Designing a minibinder for a bacterial ferredoxin subunit

The target is the ferredoxin subunit of a bacterial non-heme iron oxygenase.

Target sequence: MEDFERVAAKEDLPPGESLLVELDGIRIAVFNLDGEFYAIEDVCTHDGGPLVEGQILDGGQVECPRHGARFDIRTGEALSMPAFEPTPSYEVQVEDGDIYVEKPF

Starting binder: QSEEEIREYRRKLAQTMRELRRAFKRIVRENPDLSLEELLRRFIEEEGIPEFARQHFRRFFEHLERLWEIFKAQ

Backbone model:
Amino acid sequence: MEDFERVAAKEDLPPGESLLVELDGIRIAVFNLDGEFYAIEDVCTHDGGPLVEGQILDGGQVECPRHGARFDIRTGEALSMPAFEPTPSYEVQVEDGDIYVEKPF
Amino acid sequence: QSEEEIREYRRKLAQTMRELRRAFKRIVRENPDLSLEELLRRFIEEEGIPEFARQHFRRFFEHLERLWEIFKAQ
């Protein structure tokens, strides 16, 4: 866990919800997908829109609220226009009921 | 190009960028006193990245620069 930081209690992020955290000035959106936790940077690579505010869709996708670009929550992959580049993804671990996210550096 | 080819390209791009980020972080840790420009030059050379990629994947390289700034602030 040296490369991870505790960001929340597991119970503070229910299934189907997302949480914004900041690690070293980087905004990271953390998602609970049916009890599994994933993290991608809170930035749509098309226009900078906040993915944490986006609609979570079936298949582990989030839709940017600006122009509707969709991203894979598990990997950060851009899934539809207008986004092309992936958004950075971060490893997530759950230990003793707490959520830990990979430090940016 | 087919939808399948575009999807495969996007998936490979996401994978590649995750791997490149890890490689950049390793280079920074191993060379803590080098300038950002020299670190990027080494990174591009070691990973075989085309020189034009800095302009085409601007957000990715901006992300690497932020990672370097975080490292230097520690």
């Amino acid at each position: 866990m040296e490369d991870f930081e505790r960001v929340a209690a597991k119970e503070d992020l229910p299934p189907g919800e997302s949480l914004l955290v900041e690690l070293d000035g980087i905004r990271i959106a953390v998602f609970n997908l049916d009890g599994e936790f994933y993290a991608i940077e809170d930035v749509c690579t098309h226009d900078g829109g906040p993915l944490v505010e986006g609609q979570i869709l079936d298949g582990g996708q989030v839709e940017c609220p600006r122009h509707g670009a969709r991203f894979d929550i598990r990997t950060g992959e851009a899934l539809s226009m207008p986004a092309f580049e992936p958004t950075p993804s971060y490893e997530v671990q759950v230990e003793d009921g707490d959520i830990y996210v990979e430090k940016p550096f | 190009q087919s939808e399948e080819e575009i999807r495969e390209y996007r998936r490979k791009l996401a994978q590649t960028m995750r791997e490149l980020r890890r490689a950049f972080k390793r280079i920074v840790r191993e060379n803590p006193d080098l300038s950002l420009e020299e670190l990027l030059r080494r990174f591009i050379e070691e990973e075989g990245i085309p020189e034009f990629a800095r302009q085409h994947f601007r957000r990715f390289f901006e992300h690497l620069e932020r990672l370097w700034e975080i490292f230097k602030a520690q």

Every structure and binding outcome here is a prediction from a modelled interface, not a measurement.

Round 1. True or false: is R10N/K25R predicted to cost the binder some of its binding?

Result: True, predicted binding drops. On the binder's first helix, N10 lacks arginine's hydrogen bond to the backbone of target L79, while R25 trades a salt bridge with target E102 for one with D3. Binder L13 and M17 also leave target P86. Either substitution could be responsible, and the starting design remains the template.

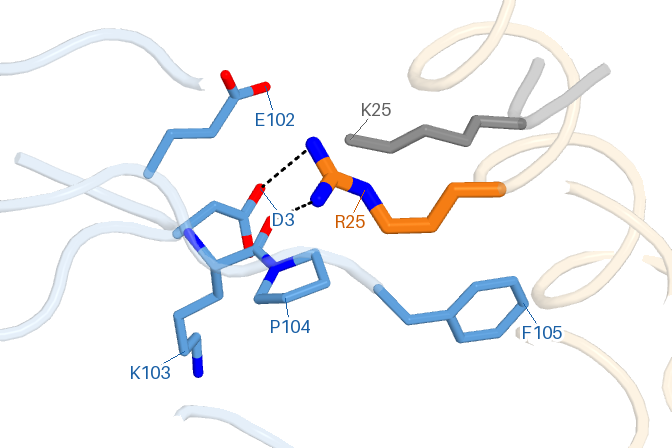
K25R is shown with the old side chain in gray, the new in orange, and target residues including D3, E102 and F105 in blue. In every panel, a dashed line is a polar contact in that particular model; the discussion ignores those that don't recur across predictions.

Round 2. Would R18T/K25A be expected to bind better or worse than the template?

Result: Neither; about the same, so it is not kept. Binder T18 hydrogen-bonds to target S89, where arginine reached the backbone of T75. Binder A25 cannot form a salt bridge with target E102, but binder R22 picks one up, which may compensate.

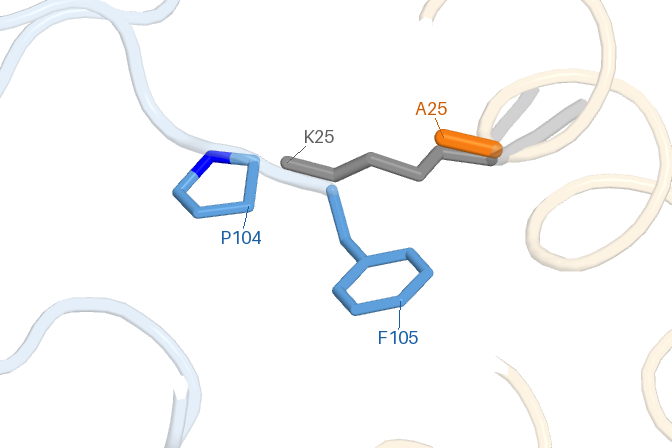
K25A appears beside target P104 and F105, with the old binder laid onto the new pose.

Round 3. In which direction does A14E/R66H shift predicted affinity?

Result: Sharply downward, and the model cannot place the binder reliably. Binder A14 sat against target E77 and P86, while R66, on helix 4, only grazed G25 and I26. A bulkier, negative side chain beside E77 is a plausible culprit, though the pair cannot be separated.

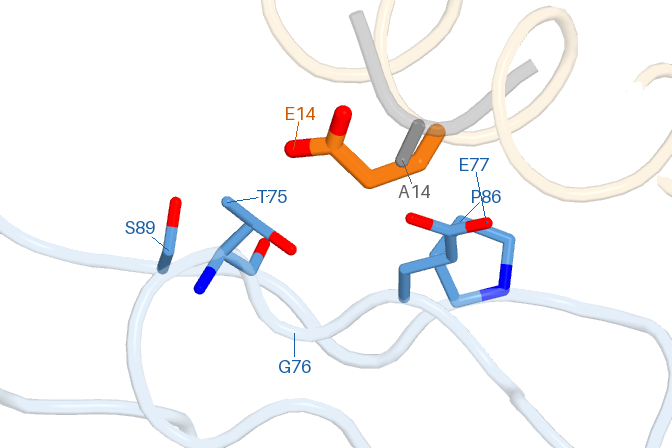
A14E is shown near target T75, E77 and P86.

Round 4. Hypothetically, would R10N/R22H make the modelled binding worse or better?

Result: Much worse. Binder N10 again misses the backbone of target L79. Mostly neutral H22 replaces a salt bridge to target E91 with a hydrogen bond to E102, and the binder's loop residue F57 leaves target F84 and E85. Losing positive charge against this acidic surface may contribute.

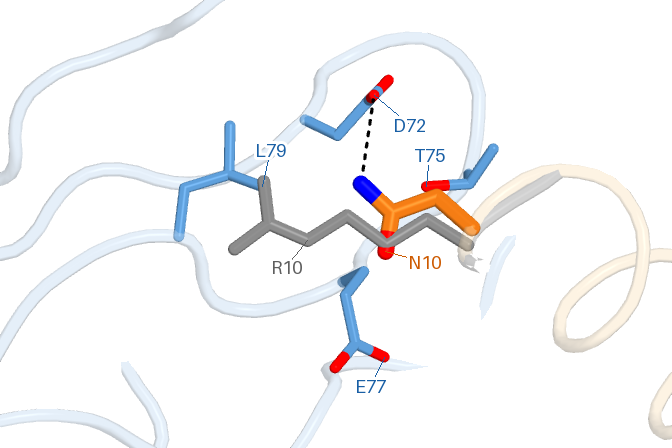
R10N appears near target E77 and L79, with the old binder laid onto the new pose.

Round 5. Is the binder predicted to bind better or worse after H56E/F71K?

Result: Better, and this becomes the template. The contacts do not explain why: binder position 56, on helix 3, still just brushes target E85, and position 71, on helix 4, still rests against target F105. Lysine may suit the target's overall negative charge, but neither substitution is tested alone.

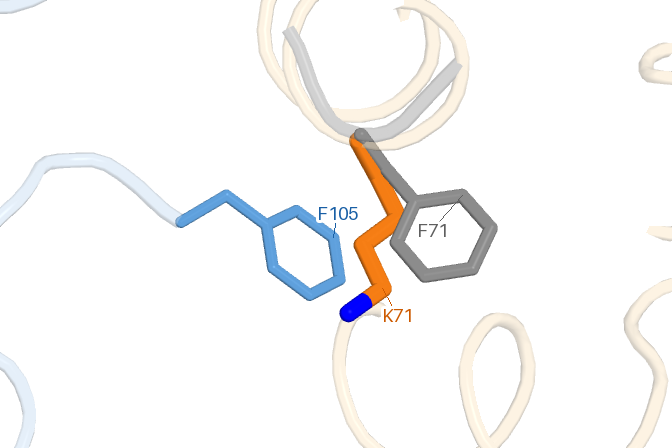
F71K is shown beside target F105.

Round 6. Is R59H predicted to be affinity-enhancing, affinity-reducing or affinity-neutral?

Result: Affinity-neutral, and the template stays. On the binder's helix 4, histidine preserves arginine's hydrogen bond to the backbone of target T45 and adds contact with E85. The position apparently does not need a full positive charge.

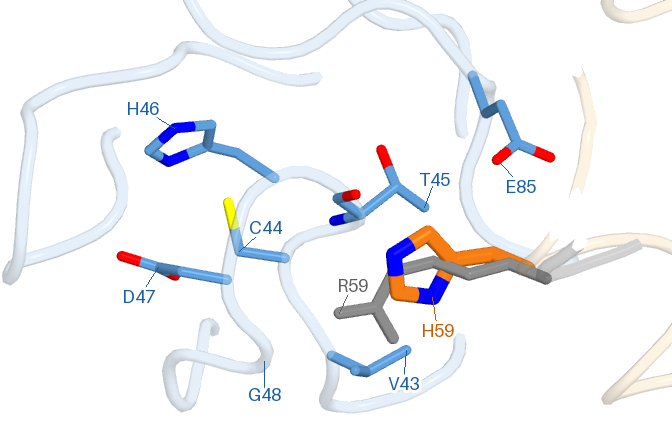
R59H is shown near target V43, T45 and E85.

Round 7. True or false: would H63Y weaken the modelled binding?

Result: False; predicted binding improves, and H63Y joins the template. On helix 4, binder Y63 keeps histidine's contact with target P88 and adds a hydrogen bond to Y90, probably thanks to its longer reach. Binder I6 and R10 also settle against target F84, and M17 against P88. The gain comes even though binder K25 loses its salt bridge to target E102.

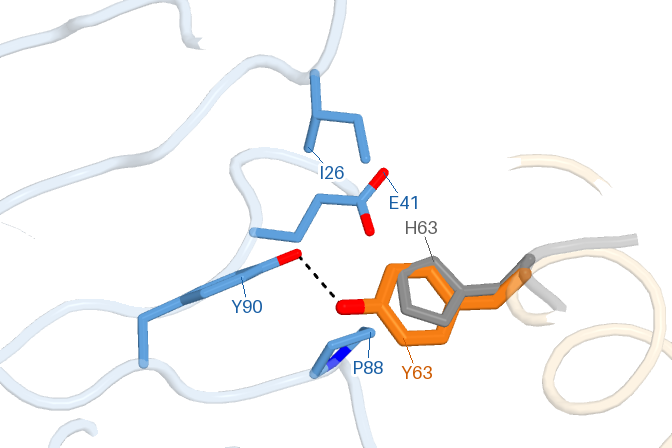
H63Y is shown with target E41, P88 and Y90.

Round 8. Would R10V/F57K be expected to bind better or worse than the template?

Result: Far worse, and the binder shifts on the target. Binder R10 and F57 both lay against target F84. Now V10 sits by target T75 and E77, K57 finds no lasting partner, and binder I6 leaves F84 too. Losing that aromatic packing is a likely cost.

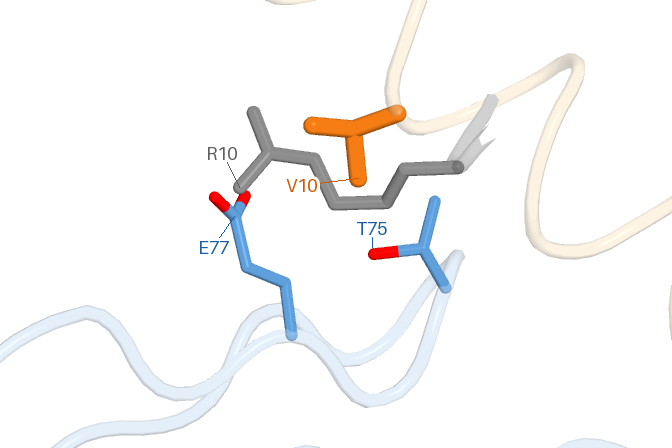
R10V appears beside target T75 and E77, with the old binder laid onto the new pose.

Round 9. Which way does R18L/I70K move predicted affinity?

Result: Steeply downward. In this template, binder R18 hydrogen-bonds to target S89 and the backbones of R74 and Y90, which leucine's side chain cannot do. On helix 4, binder I70 nestled among target D24, I26 and F105, whereas K70 meets only G25. A polar anchor and a hydrophobic contact vanish together, and either could matter.

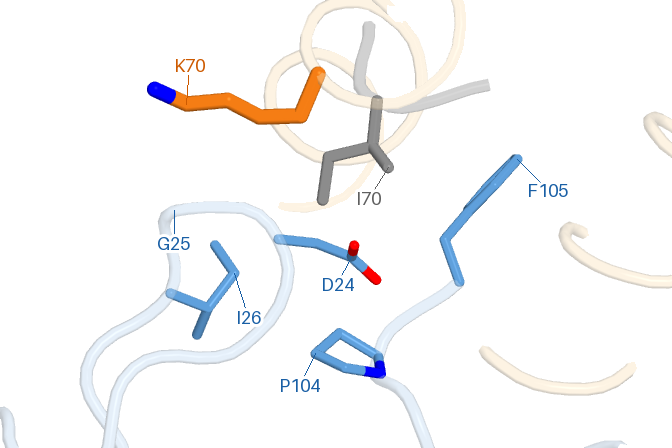
I70K is shown with target D24, G25, I26 and F105.

Round 10. Hypothetically, would R21E/Y63L leave predicted binding worse or better?

Result: Worse. Binder R21, on helix 1, formed a salt bridge with target E102 and a hydrogen bond to the backbone of S89. Glutamate loses both and carries the same charge as E102. Binder L63 still meets target P88 but has no hydroxyl to offer Y90.

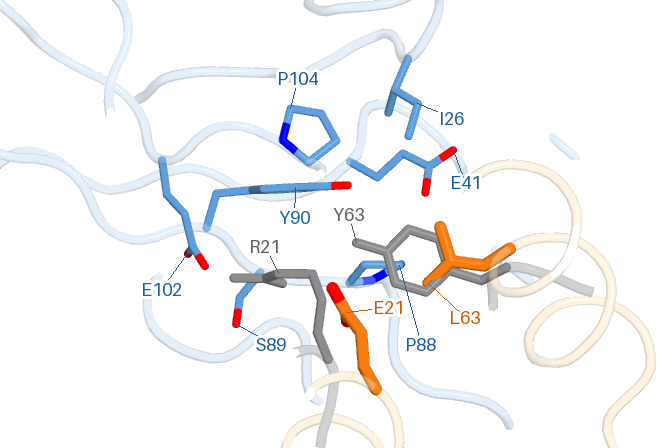
R21E and Y63L are shown near target P88, S89, Y90 and E102.

Round 11. Should we expect better or worse binding after L13P/V28F?

Result: Much worse, by prediction. Binder P13 still touches target P86, and F28 still touches target F105, but binder I6 and R10 leave target F84 and M17 leaves P88. Proline lacks the backbone NH that a helix relies on, so it may disturb helix 1, although the bulk of F28 could also contribute.

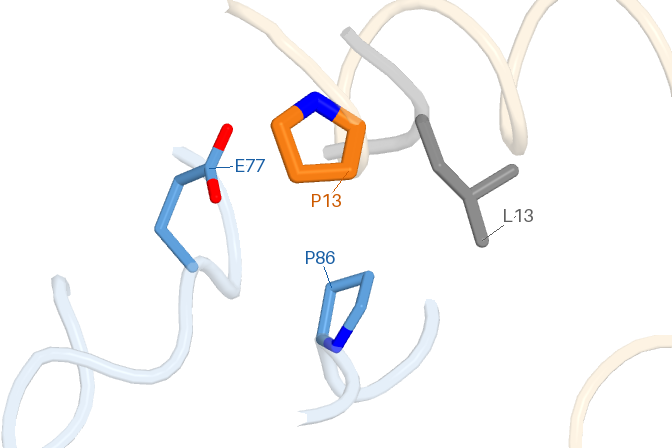
L13P is shown beside target E77 and P86.

Round 12. How would you categorise the predicted effect of R10A/R59H: affinity-enhancing, affinity-reducing or affinity-neutral?

Result: Affinity-enhancing, and both substitutions enter the template. Binder A10 only skims target F84 and P86, while neighbouring R11 now reaches target E77. Binder H59 exchanges a hydrogen bond to the backbone of target T45 for one to E41, and adds contact with V43. R59H alone was neutral before Y63 arrived, so the gain could come from A10, from H59 in its new setting, or from both.

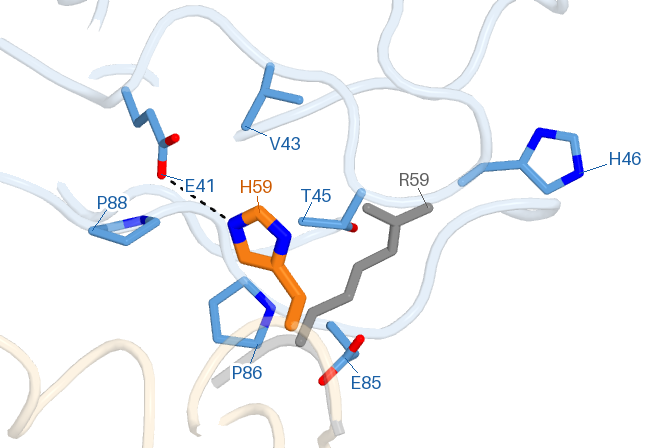
R59H is shown with target E41, V43, T45 and E85.

Round 13. True or false: does R21Y cost the binder some predicted binding?

Result: True, it does. Binder Y21 lies against target P88, giving up arginine's salt bridge to E102, hydrogen bond to the S89 backbone and contact with Y90. This single substitution suggests that a ring cannot replace a long, positive hydrogen-bond donor here.

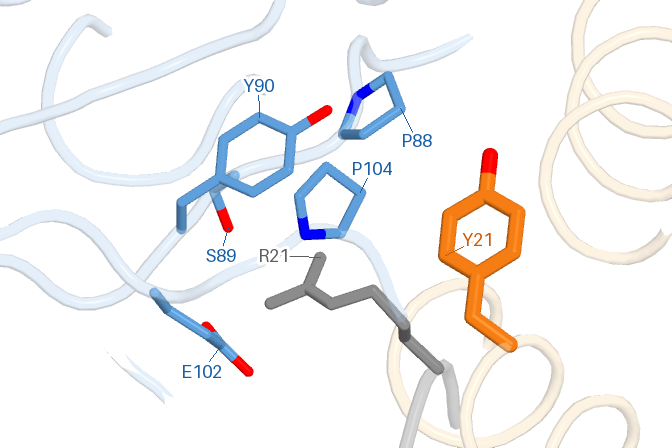
R21Y is shown near target P88, S89, Y90 and E102.

Round 14. Would R18Y be predicted to bind better or worse than the template?

Result: Far worse. Binder R18 now has a salt bridge to target E91 as well as hydrogen bonds to R74, S89 and Y90. Tyrosine manages only a hydrogen bond to E91. Threonine was tolerated in round 2, but it bonded to S89 and replaced an arginine that was much less engaged.

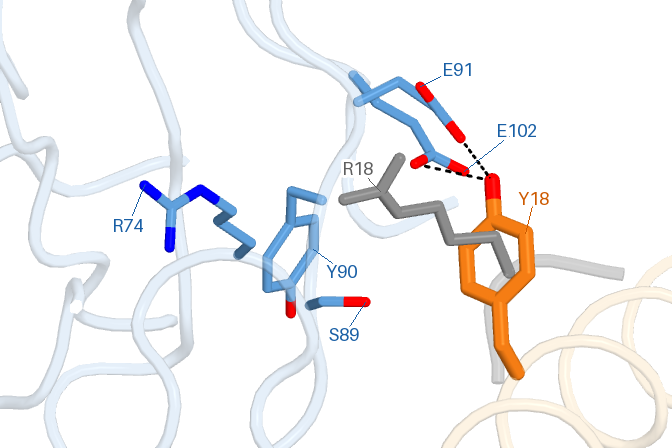
R18Y is shown with target R74, S89, Y90 and E91.

Round 15. In which direction would E45R/E56H push predicted affinity?

Result: Neither direction; it is likely unchanged, and the template stays. Binder position 45, on helix 2, makes no lasting target contact, and position 56 only grazes target F84 and E85 either way. Restoring H56 at no apparent cost hints, without proving, that F71K mattered more in round 5.

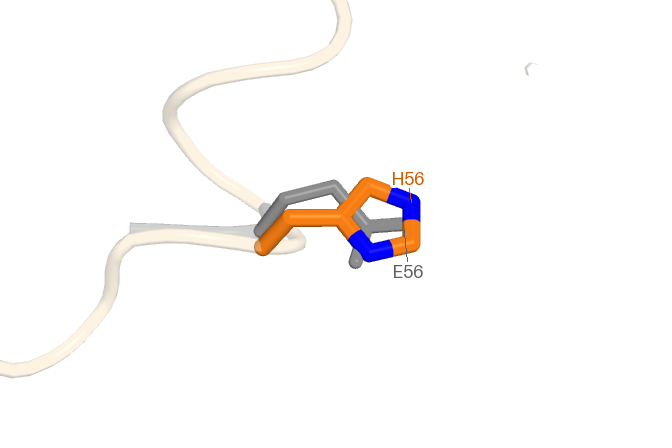
E56H is shown with no target residue close enough to be drawn.

Round 16. Hypothetically, would R18N/K71L make the binder worse or better in the model?

Result: Much worse. Binder N18 is polar but seems too short to reproduce arginine's network, and it merely brushes target S89. Binder L71 loses contact with target F105, as do binder V28 and R29. Both sites suffer, so the blame cannot be divided.

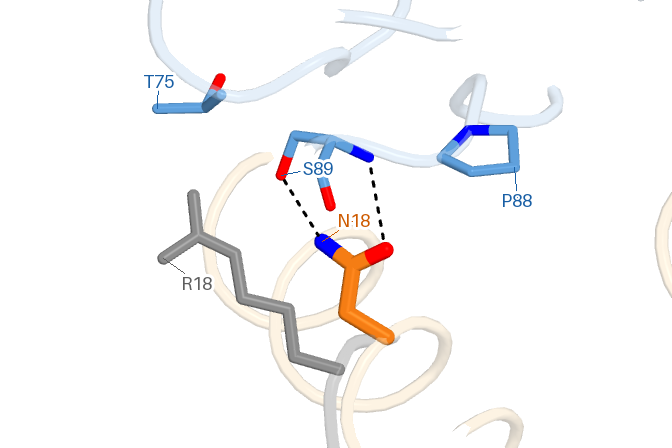
R18N appears near target T75, P88 and S89, with the old binder laid onto the new pose.

Round 17. Is binding predicted to be better or worse after R21K/K25Y?

Result: Far worse, with no trustworthy placement of the binder to inspect. In the template, binder R21 ties into target S89, Y90 and E102, while binder K25 hydrogen-bonds to the backbones of target K103 and P104. Lysine may not match arginine's bonding geometry at 21, or tyrosine may crowd the target at 25.

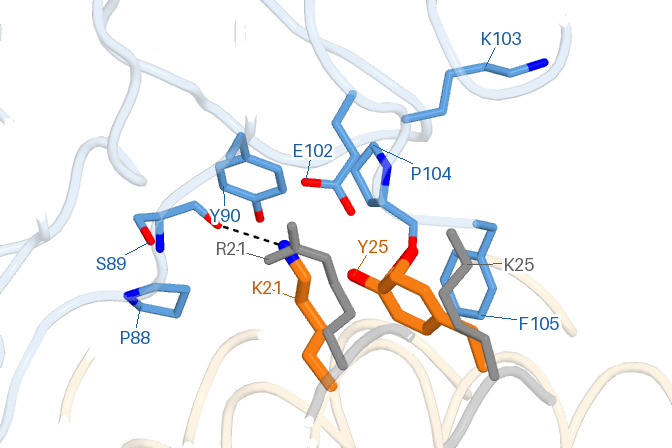
R21K and K25Y are shown near target S89, E102, P104 and F105.

Round 18. Does A14Q come out as affinity-enhancing, affinity-reducing or affinity-neutral in the model?

Result: Strongly affinity-reducing. Binder Q14 still touches target E77 and P86, but binder R11 leaves E77 and binder R22 loses its salt bridges to target E91 and E102. Glutamine is uncharged, so size is the likelier problem, which also fits the glutamate in round 3.

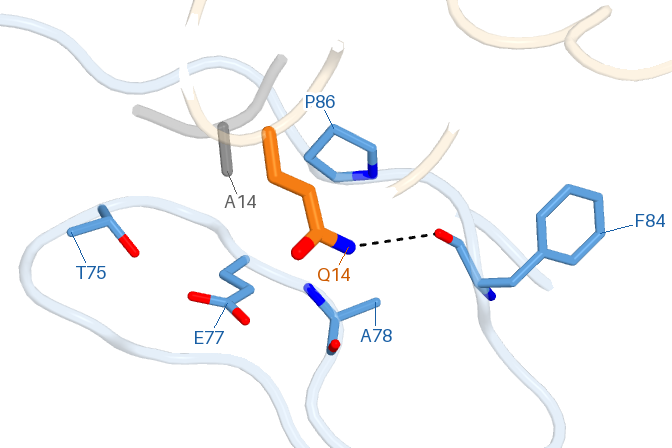
A14Q is shown with target T75, E77 and P86.

Round 19. True or false: is R11Y/M17L expected to cost the binder some of its binding?

Result: True, and the predicted loss is large. Binder Y11 gives up arginine's contact with target E77 and only grazes T75. Branched L17 meets target P86, where flexible methionine reached P88, and binder A14 comes away from target E77 and P86. Helix 1 seems to sit differently, through either substitution or both.

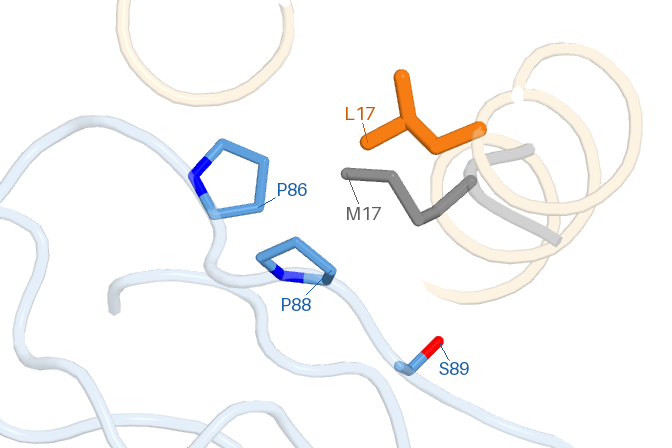
M17L is shown near target P86, P88 and S89.

The best design is the template from round 12, carrying R10A/H56E/R59H/H63Y/F71K. It is predicted to bind far better than the starting design, and its interface is modelled with confidence.

Final binder: QSEEEIREYARKLAQTMRELRRAFKRIVRENPDLSLEELLRRFIEEEGIPEFARQEFRHFFEYLERLWEIKKAQ

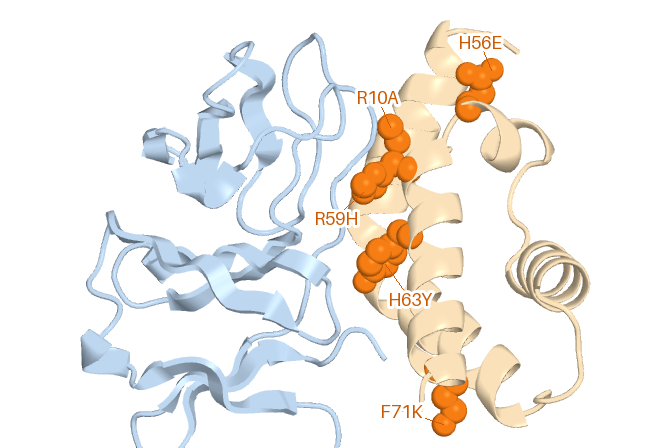
The whole final complex is shown with the target in pale blue, the binder in pale orange, and side chains that differ from the start as orange spheres.

The predictions favor a binder that meets this acidic target with long, positive side chains on helix 1. Binder R18 and R21 have the clearest support, bonding around target S89 and Y90 and forming salt bridges with E91 and E102, with R22 alongside. Position 14 is best kept as small as alanine, against target E77 and P86. On helix 4, the model prefers tyrosine at 63, where it can touch target P88 and hydrogen-bond to Y90.

Paired substitutions give softer support for binder F57 against target F84, M17 against P88, and I70 by I26 and F105. The same goes for alanine at binder position 10, histidine at 59 near target E41, and lysine at 71 beside target F105. Binder positions 45 and 56 look tolerant. The predictions argue against larger residues at 14 and tyrosine at 18 or 21, and, less directly, against proline within helix 1, negative charge facing the target's glutamates, and lysine in place of the binder's hydrophobic F57 or I70.